Q: The target is an MmcQ/YjbR family DNA-binding protein from Rhodobacterales.

Target sequence: MPSPEPVLSSWPELRALALSLDLPGVIETTAWDHPVLKAHGKMWTWWSPKIDAAVFKADRDEVEMLHAADPATFLLHPHYAGHGLLLVAQGRIDPGWARARLISTWRSMAPKRLLKAWEAGQG

Starting minibinder: SEEFYARLFRKYGARFRRELPDTEGLSPDDQEKLDDLYIMFMMYLAPRASSEEEAERAYQRFAREYRELYEELRRRQ

Predicted structure:
Amino acid sequence: MPSPEPVLSSWPELRALALSLDLPGVIETTAWDHPVLKAHGKMWTWWSPKIDAAVFKADRDEVEMLHAADPATFLLHPHYAGHGLLLVAQGRIDPGWARARLISTWRSMAPKRLLKAWEAGQG
Amino acid sequence: SEEFYARLFRKYGARFRRELPDTEGLSPDDQEKLDDLYIMFMMYLAPRASSEEEAERAYQRFAREYRELYEELRRRQ
């Protein structure tokens, strides 16, 4: 079945997707003069202009596994992987995957009380 | 220029470990906030520093911001 949503190729597209999730504790700001989204006071997602890729938080083992499975999509860069950062190449970011990733990382960053309240509201 | 950036990463990684406060006494959440600041500095350093002088100015800004955040987080414990 063809995807009804095109792959993401830019920060404005990723930013729009992330904000569309309407998750509490998310703010748009800058870090070292780069636009970023934070969740719960912590870095959530942004764009690496040098590599031209979306950046997400991830365990080092996960980054290596994803890179091995699809190296054109999940880029391996030692300075990023060593800090628990996953790079996803522009133009190869599936919006379904990105949405799930954003929610998963947001959950992992959320204070326990906020997460319990949010999950209760989902039910 | 990959060699230049690798040298800067080693230099400023070593200075960070030597000069800035250890976060061991902070909550894991607060440690992540400080690690985020360090990550963004190191990423800024790689794409933006065209000279060692520029890198040094960036480090001084980062170190100041890091210490300020560290002290704020310590006060709230």

A: Every structure and binding effect discussed here is computed, and none is measured.

Q: Should the swap D36F be avoided?

A: Yes, predicted binding drops. Binder D36, on helix 2, forms a salt bridge with target K57 and a hydrogen bond to the backbone of target M43. Phenylalanine rests against target M43, W46 and L85 but can make neither polar link. The added nonpolar contact apparently does not repay that loss.

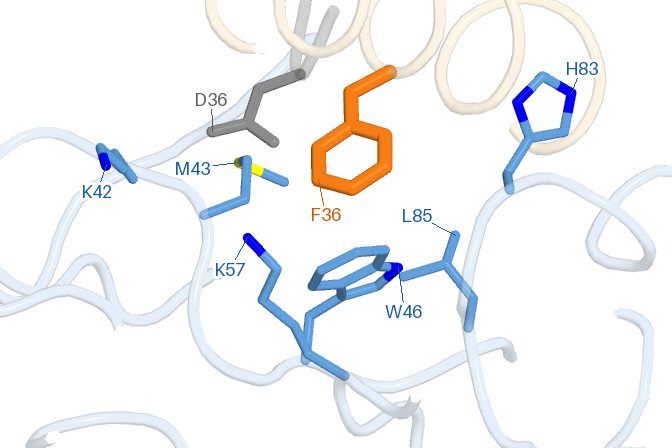
D36F near target K42, M43, W46, K57, H83 and L85, with the old side chain gray, the new one orange and target residues blue. Each close-up shows one of several predicted models, with close polar atoms joined by dashes; the text counts only contacts that most of the models share.

Q: Judge the R48Y/R61W variant: does binding drop?

A: Yes, it is predicted to drop. On helix 3, binder R61 lies against target W32 and pairs with target D33. Tryptophan keeps the W32 contact and reaches target A31, but gives up the salt bridge. Binder Y48 only grazes target K50, where the arginine had no lasting partner. The binder also shifts, pulling its F41 and F62 off W32. Either swap could be responsible.

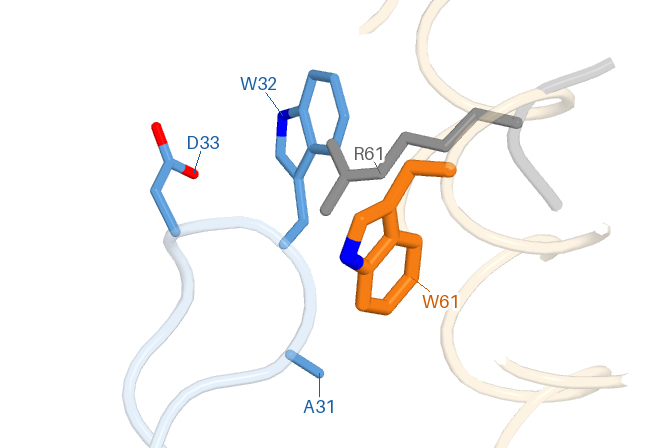
R61W with target A31, W32 and D33.

Q: Would you expect F9W to destabilise the complex?

A: No, its stability likely stays the same. Binder F9, on helix 1, leans on target H79, and tryptophan does likewise. The larger ring finds no additional partner, so the starting sequence remains the working design.

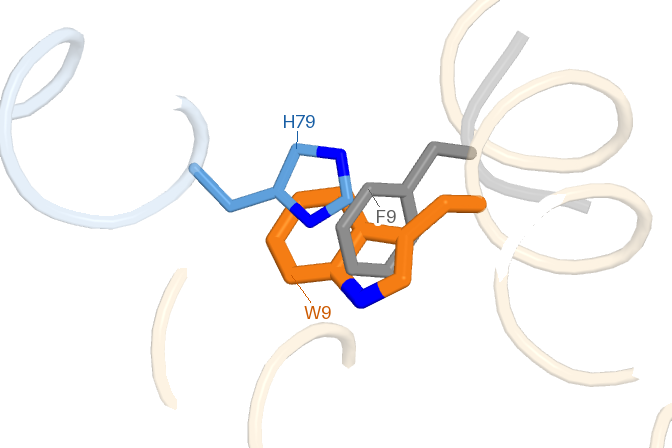
F9W beside target H79.

Q: Is binding diminished in the E32L variant?

A: Yes, the predicted loss is large. Binder E32, on helix 2, forms salt bridges with target K42 and K57. Leucine still touches K42 but cannot balance either positive charge, which suggests that this lysine pair needs an acidic partner more than a greasy one.

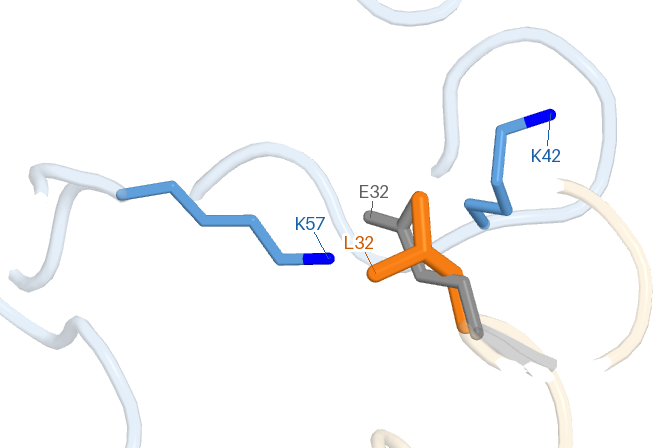
E32L with target K42 and K57.

Q: Tell me whether I39T/Y44W leaves binding better or worse than in the working design.

A: Neither; computed binding is about equal. Binder I39 nestles against target H83 and L85, which the smaller threonine hardly reaches. At binder position 44, tryptophan takes over the tyrosine's contact with target W32. Both swaps may be harmless, or one may offset the other. Neither is kept.

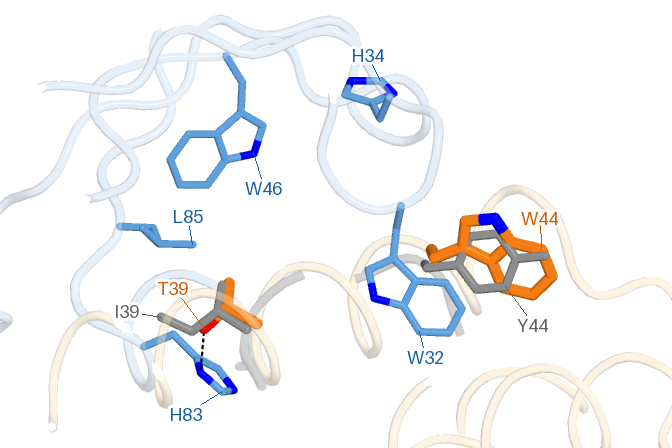
I39T/Y44W among target W32, H34, W46, H83 and L85.

Q: Pick the right word for predicted binding with P47V: stronger or weaker?

A: Stronger. Binder P47, on helix 2, only brushes target K50, whereas valine settles against target P49. Nearby, binder R48 gains a hydrogen bond to the backbone of target D33, and binder M43 trades target Y80 for H34. Replacing proline restores a backbone NH, which may let the helix seat better while valine supplies nonpolar contact. P47V joins the working design.

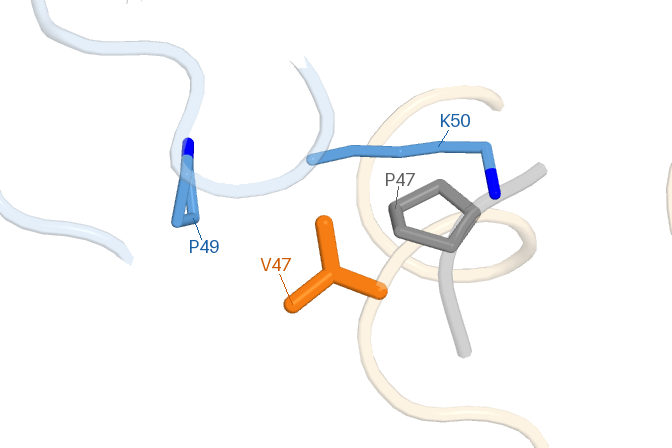
P47V next to target P49 and K50.

Q: Should Y5V/M43Y be avoided?

A: Yes, modelled binding falls. Binder M43 lies against target H34 and W46. Tyrosine hydrogen-bonds to H34, touches target S48 and makes a backbone hydrogen bond with target H79, but leaves W46. On helix 1, binder Y5 touches H79, a contact valine loses. Binder V47 also moves off target P49. The new hydrogen bonds seem not to cover the lost packing, though the two swaps cannot be separated.

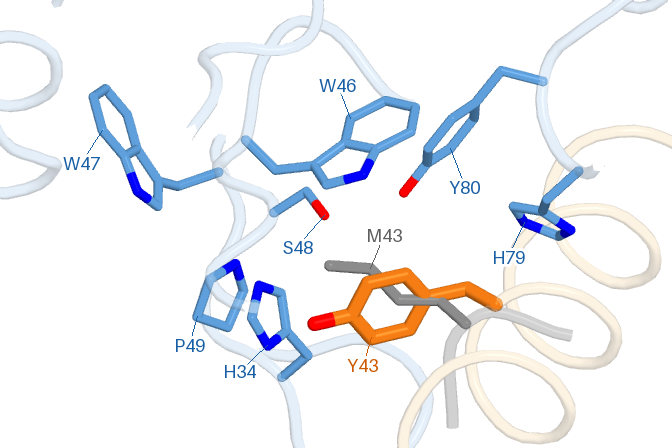
M43Y with target H34, W46, S48, H79 and Y80.

Q: Judge the F41V variant: does binding drop?

A: No, it holds steady in the prediction. Binder F41 is one of several side chains around target W32, and valine still reaches that ring. A smaller nonpolar group appears sufficient, but brings no gain, so F41 stays.

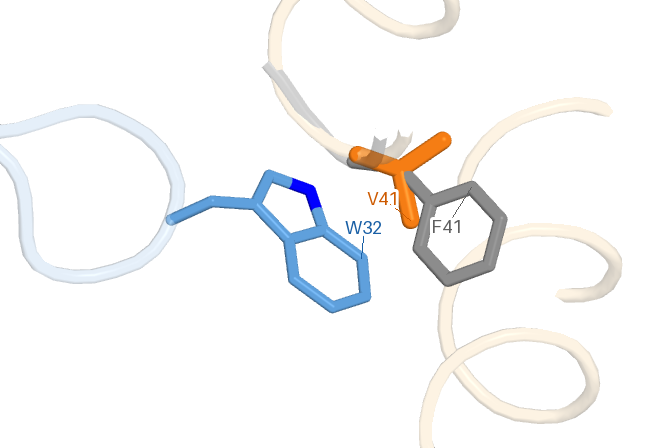
F41V against target W32.

Q: Would you expect M40L/R48E to destabilise the complex?

A: Yes, it is likely destabilised. Binder M40 fits among target A31, W32, H34 and M43, and the shorter, branched leucine keeps all but H34. Glutamate at binder position 48 loses the arginine's hydrogen bond to the backbone of target D33 and scarcely touches H34. Poorer fit, a negative charge near D33, or both could explain the decline.

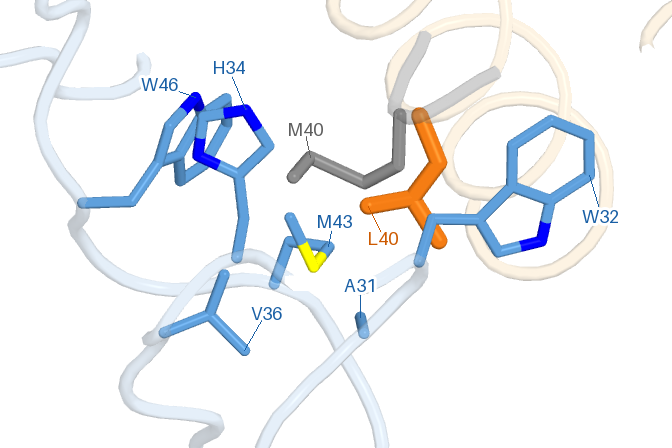
M40L surrounded by target A31, W32, H34, V36, M43 and W46.

Q: Is binding diminished in the F62L variant?

A: No, it is predicted to be undiminished. Binder F62, on helix 3, rests on target W32, while leucine finds no stable partner. The binder shifts, losing some contact with target K42 and H83 but gaining some with K50, H79 and Y80. That exchange may compensate. The swap is not kept.

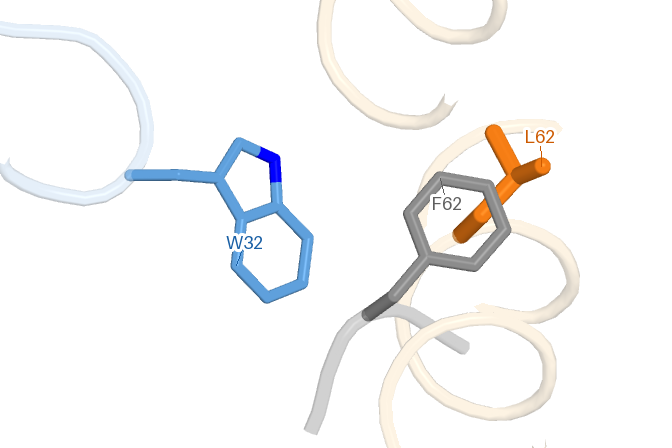
F62L near target W32.

Q: Tell me whether R61Y/F62E makes binding better or worse.

A: Worse, by prediction. Both new side chains still touch target W32, and binder E62 hydrogen-bonds to it, but binder Y61 cannot keep the salt bridge to target D33. Some contacts with target K42 and H83 also go. Since F62L is tolerated, losing the arginine is a plausible cause, although burying glutamate against W32 could cost something too.

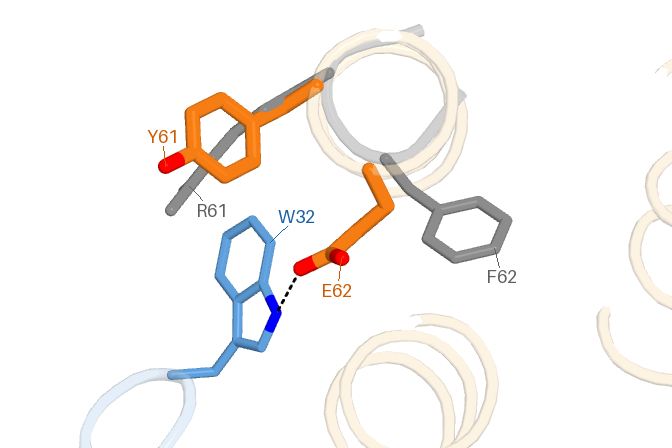
R61Y/F62E at target W32, with the old binder laid onto the new pose.

Q: Is D29V/E65Q predicted to bind more strongly or more weakly?

A: Neither; about equally. Binder D29, on helix 2, loses its salt bridge to target K42, and binder E65, on helix 3, loses its hydrogen bond to target W32. Neither replacement holds a contact. The binder repositions, and its E32 lets go of target K57, while its F9, D36 and I39 pick up target Y80, K42 and M43, respectively. These may make up the difference. The working design is unchanged.

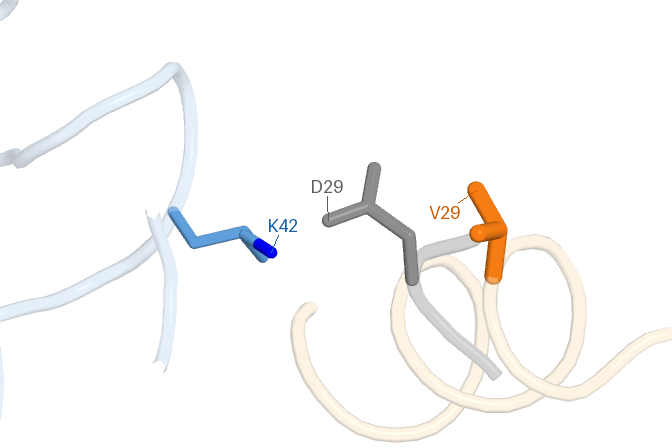
D29V beside target K42.

Q: Should R61E be avoided?

A: Yes, binding is expected to drop. Glutamate hardly reaches target W32 and replaces the positive partner of target D33 with a like charge. This step isolates binder position 61, and suggests that arginine suits it by both lying along an aromatic ring and complementing a nearby acid.

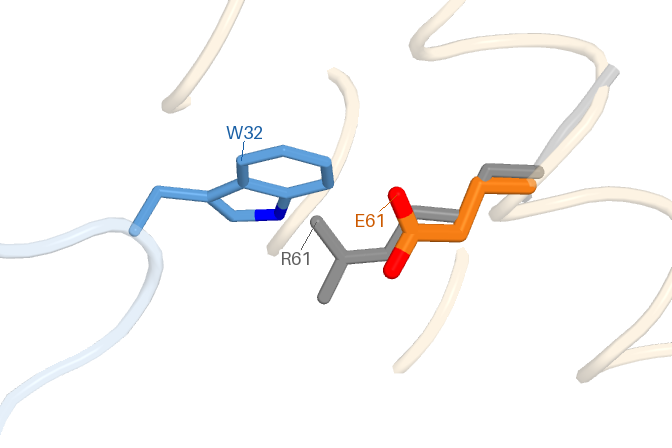
R61E near target W32, with the old binder laid onto the new pose.

Q: Judge the V47L variant: does binding drop?

A: No, computed binding holds level. Leucine keeps the valine's contact with target P49 and extends to target K50. Either branched nonpolar residue seems to serve against this loop, and V47 stays.

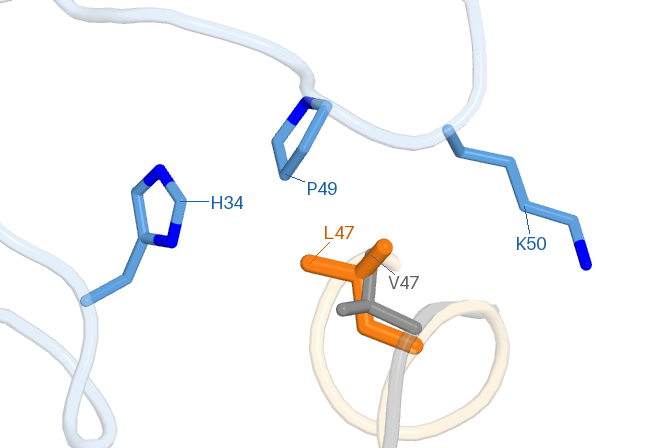
V47L with target H34, P49 and K50.

Q: Would you expect K33Q/L37N to destabilise the complex?

A: No, the complex is likely stabilised. Binder K33 lies against target G41 and K42, while glutamine has no settled contact. Binder position 37 only skims target W32, before and after. Elsewhere, binder D35 gains target H83 and binder I39 gains target Y80, but binder E32 loses target K42 and binder D36 loses its hydrogen bond to the target backbone.

The contacts do not clearly explain the gain. Removing a positive charge beside target K42 may help, but neither swap is tested alone. Both join P47V in the working design.

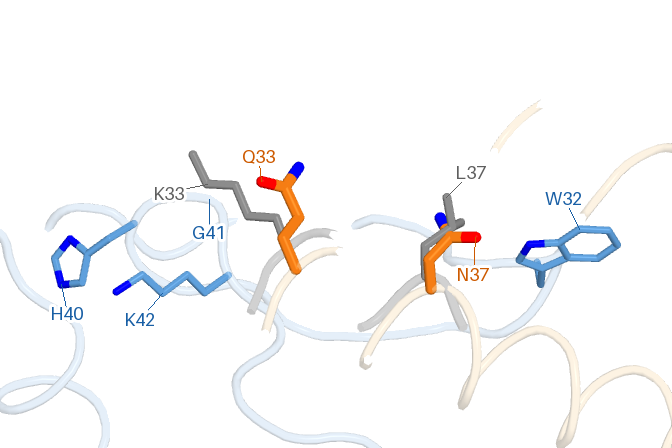
K33Q/L37N with target W32, H40, G41 and K42.

Q: Is binding diminished in the D29W/R61I variant?

A: Yes, sharply so in the prediction. Binder W29 touches target K42 without the aspartate's salt bridge, although binder E32 regains its own bridge to that lysine. Binder I61 touches target W32, as does the arginine, which in this working design no longer pairs with target D33. Both swaps trade charge for hydrophobic bulk, but the contacts alone do not account for so large a fall.

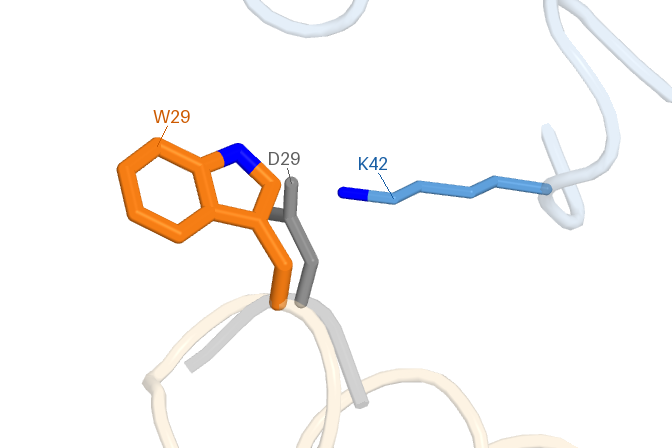
D29W against target K42.

Q: Tell me whether Y5F/D29M leaves binding better or worse.

A: Worse, as modelled. Binder M29 stays against target K42 but cannot form the salt bridge. Binder Y5 has only a glancing contact with target K50, and phenylalanine loses even that. Binder M43 also leaves target W46. The missing charge may matter, but D29V/E65Q loses the same bridge at no evident cost, so it is not a full explanation.

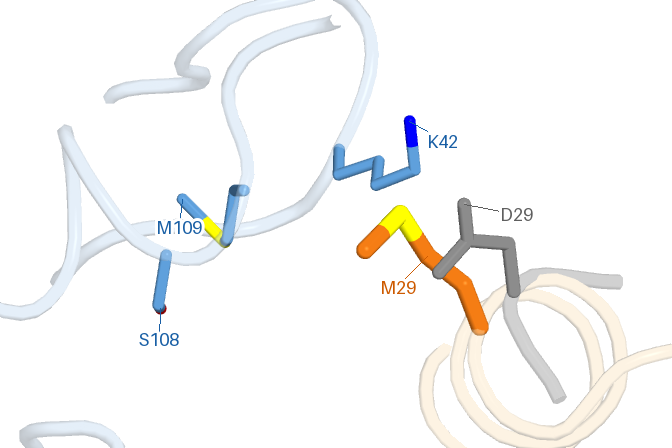
D29M near target K42, S108 and M109.

Q: Pick the right word for predicted binding with R61E/E65T: stronger or weaker?

A: Weaker. Binder E61 still lies against target W32, and binder position 65 only brushes that ring as either glutamate or threonine. These contacts explain little, but the result agrees with R61E alone, and a negative charge near target D33 may again be unfavorable.

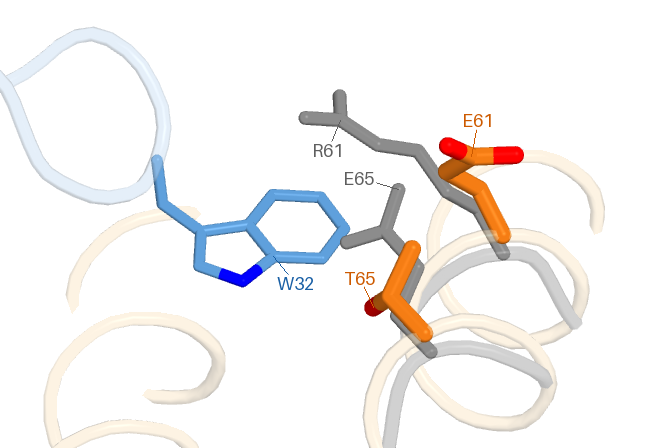
R61E/E65T beside target W32.

Q: Which design comes out best overall?

A: The one carrying K33Q/L37N/P47V. It is predicted to bind better than the start, and its modelled interface is a confident one.

Final sequence: SEEFYARLFRKYGARFRRELPDTEGLSPDDQEQLDDNYIMFMMYLAVRASSEEEAERAYQRFAREYRELYEELRRRQ

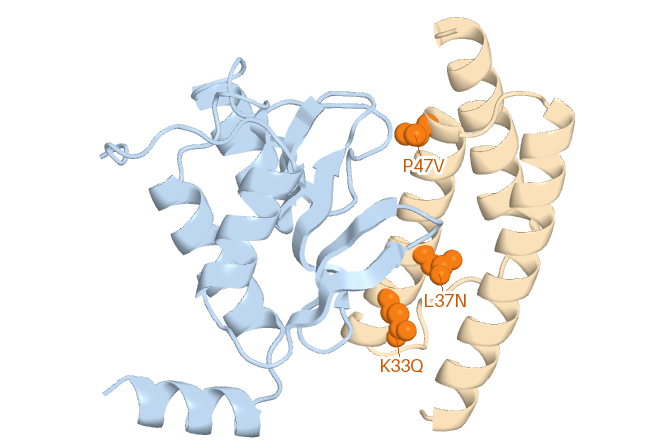
The whole final complex, with the target pale blue, the binder pale orange and the side chains that differ from the start as orange spheres.

Q: What does this target want from a binder?

A: The predictions favor a helix 2 with an acidic stretch followed by a nonpolar one. Binder E32 and D36 pair with target K57, and a hydrophobic swap at either weakens predicted binding, severely for E32L. Binder D29 pairs with target K42, though the case for keeping it is less clear. Next, binder D35, Y38 and I39 meet target H83, and the flexible binder M40 and M43 pack against target H34 and W46. Replacing either methionine fares worse, though each is changed only alongside another swap.

At binder position 47, the predictions favor valine or leucine over proline, facing target P49, with binder R48 reaching the backbone of target D33. They also favor neutral, polar Q33 and N37 on the binder, taken as a pair.

Binder F41, Y44, R61 and F62 surround target W32. Positions 41 and 62 tolerate smaller nonpolar residues, and position 9 accepts either phenylalanine or tryptophan against target H79. Position 61 looks less forgiving, since every variant lacking its arginine is predicted to bind worse. Above all, the predictions argue against an acid there, and against trading the acids at binder positions 32 and 36 for hydrophobic bulk.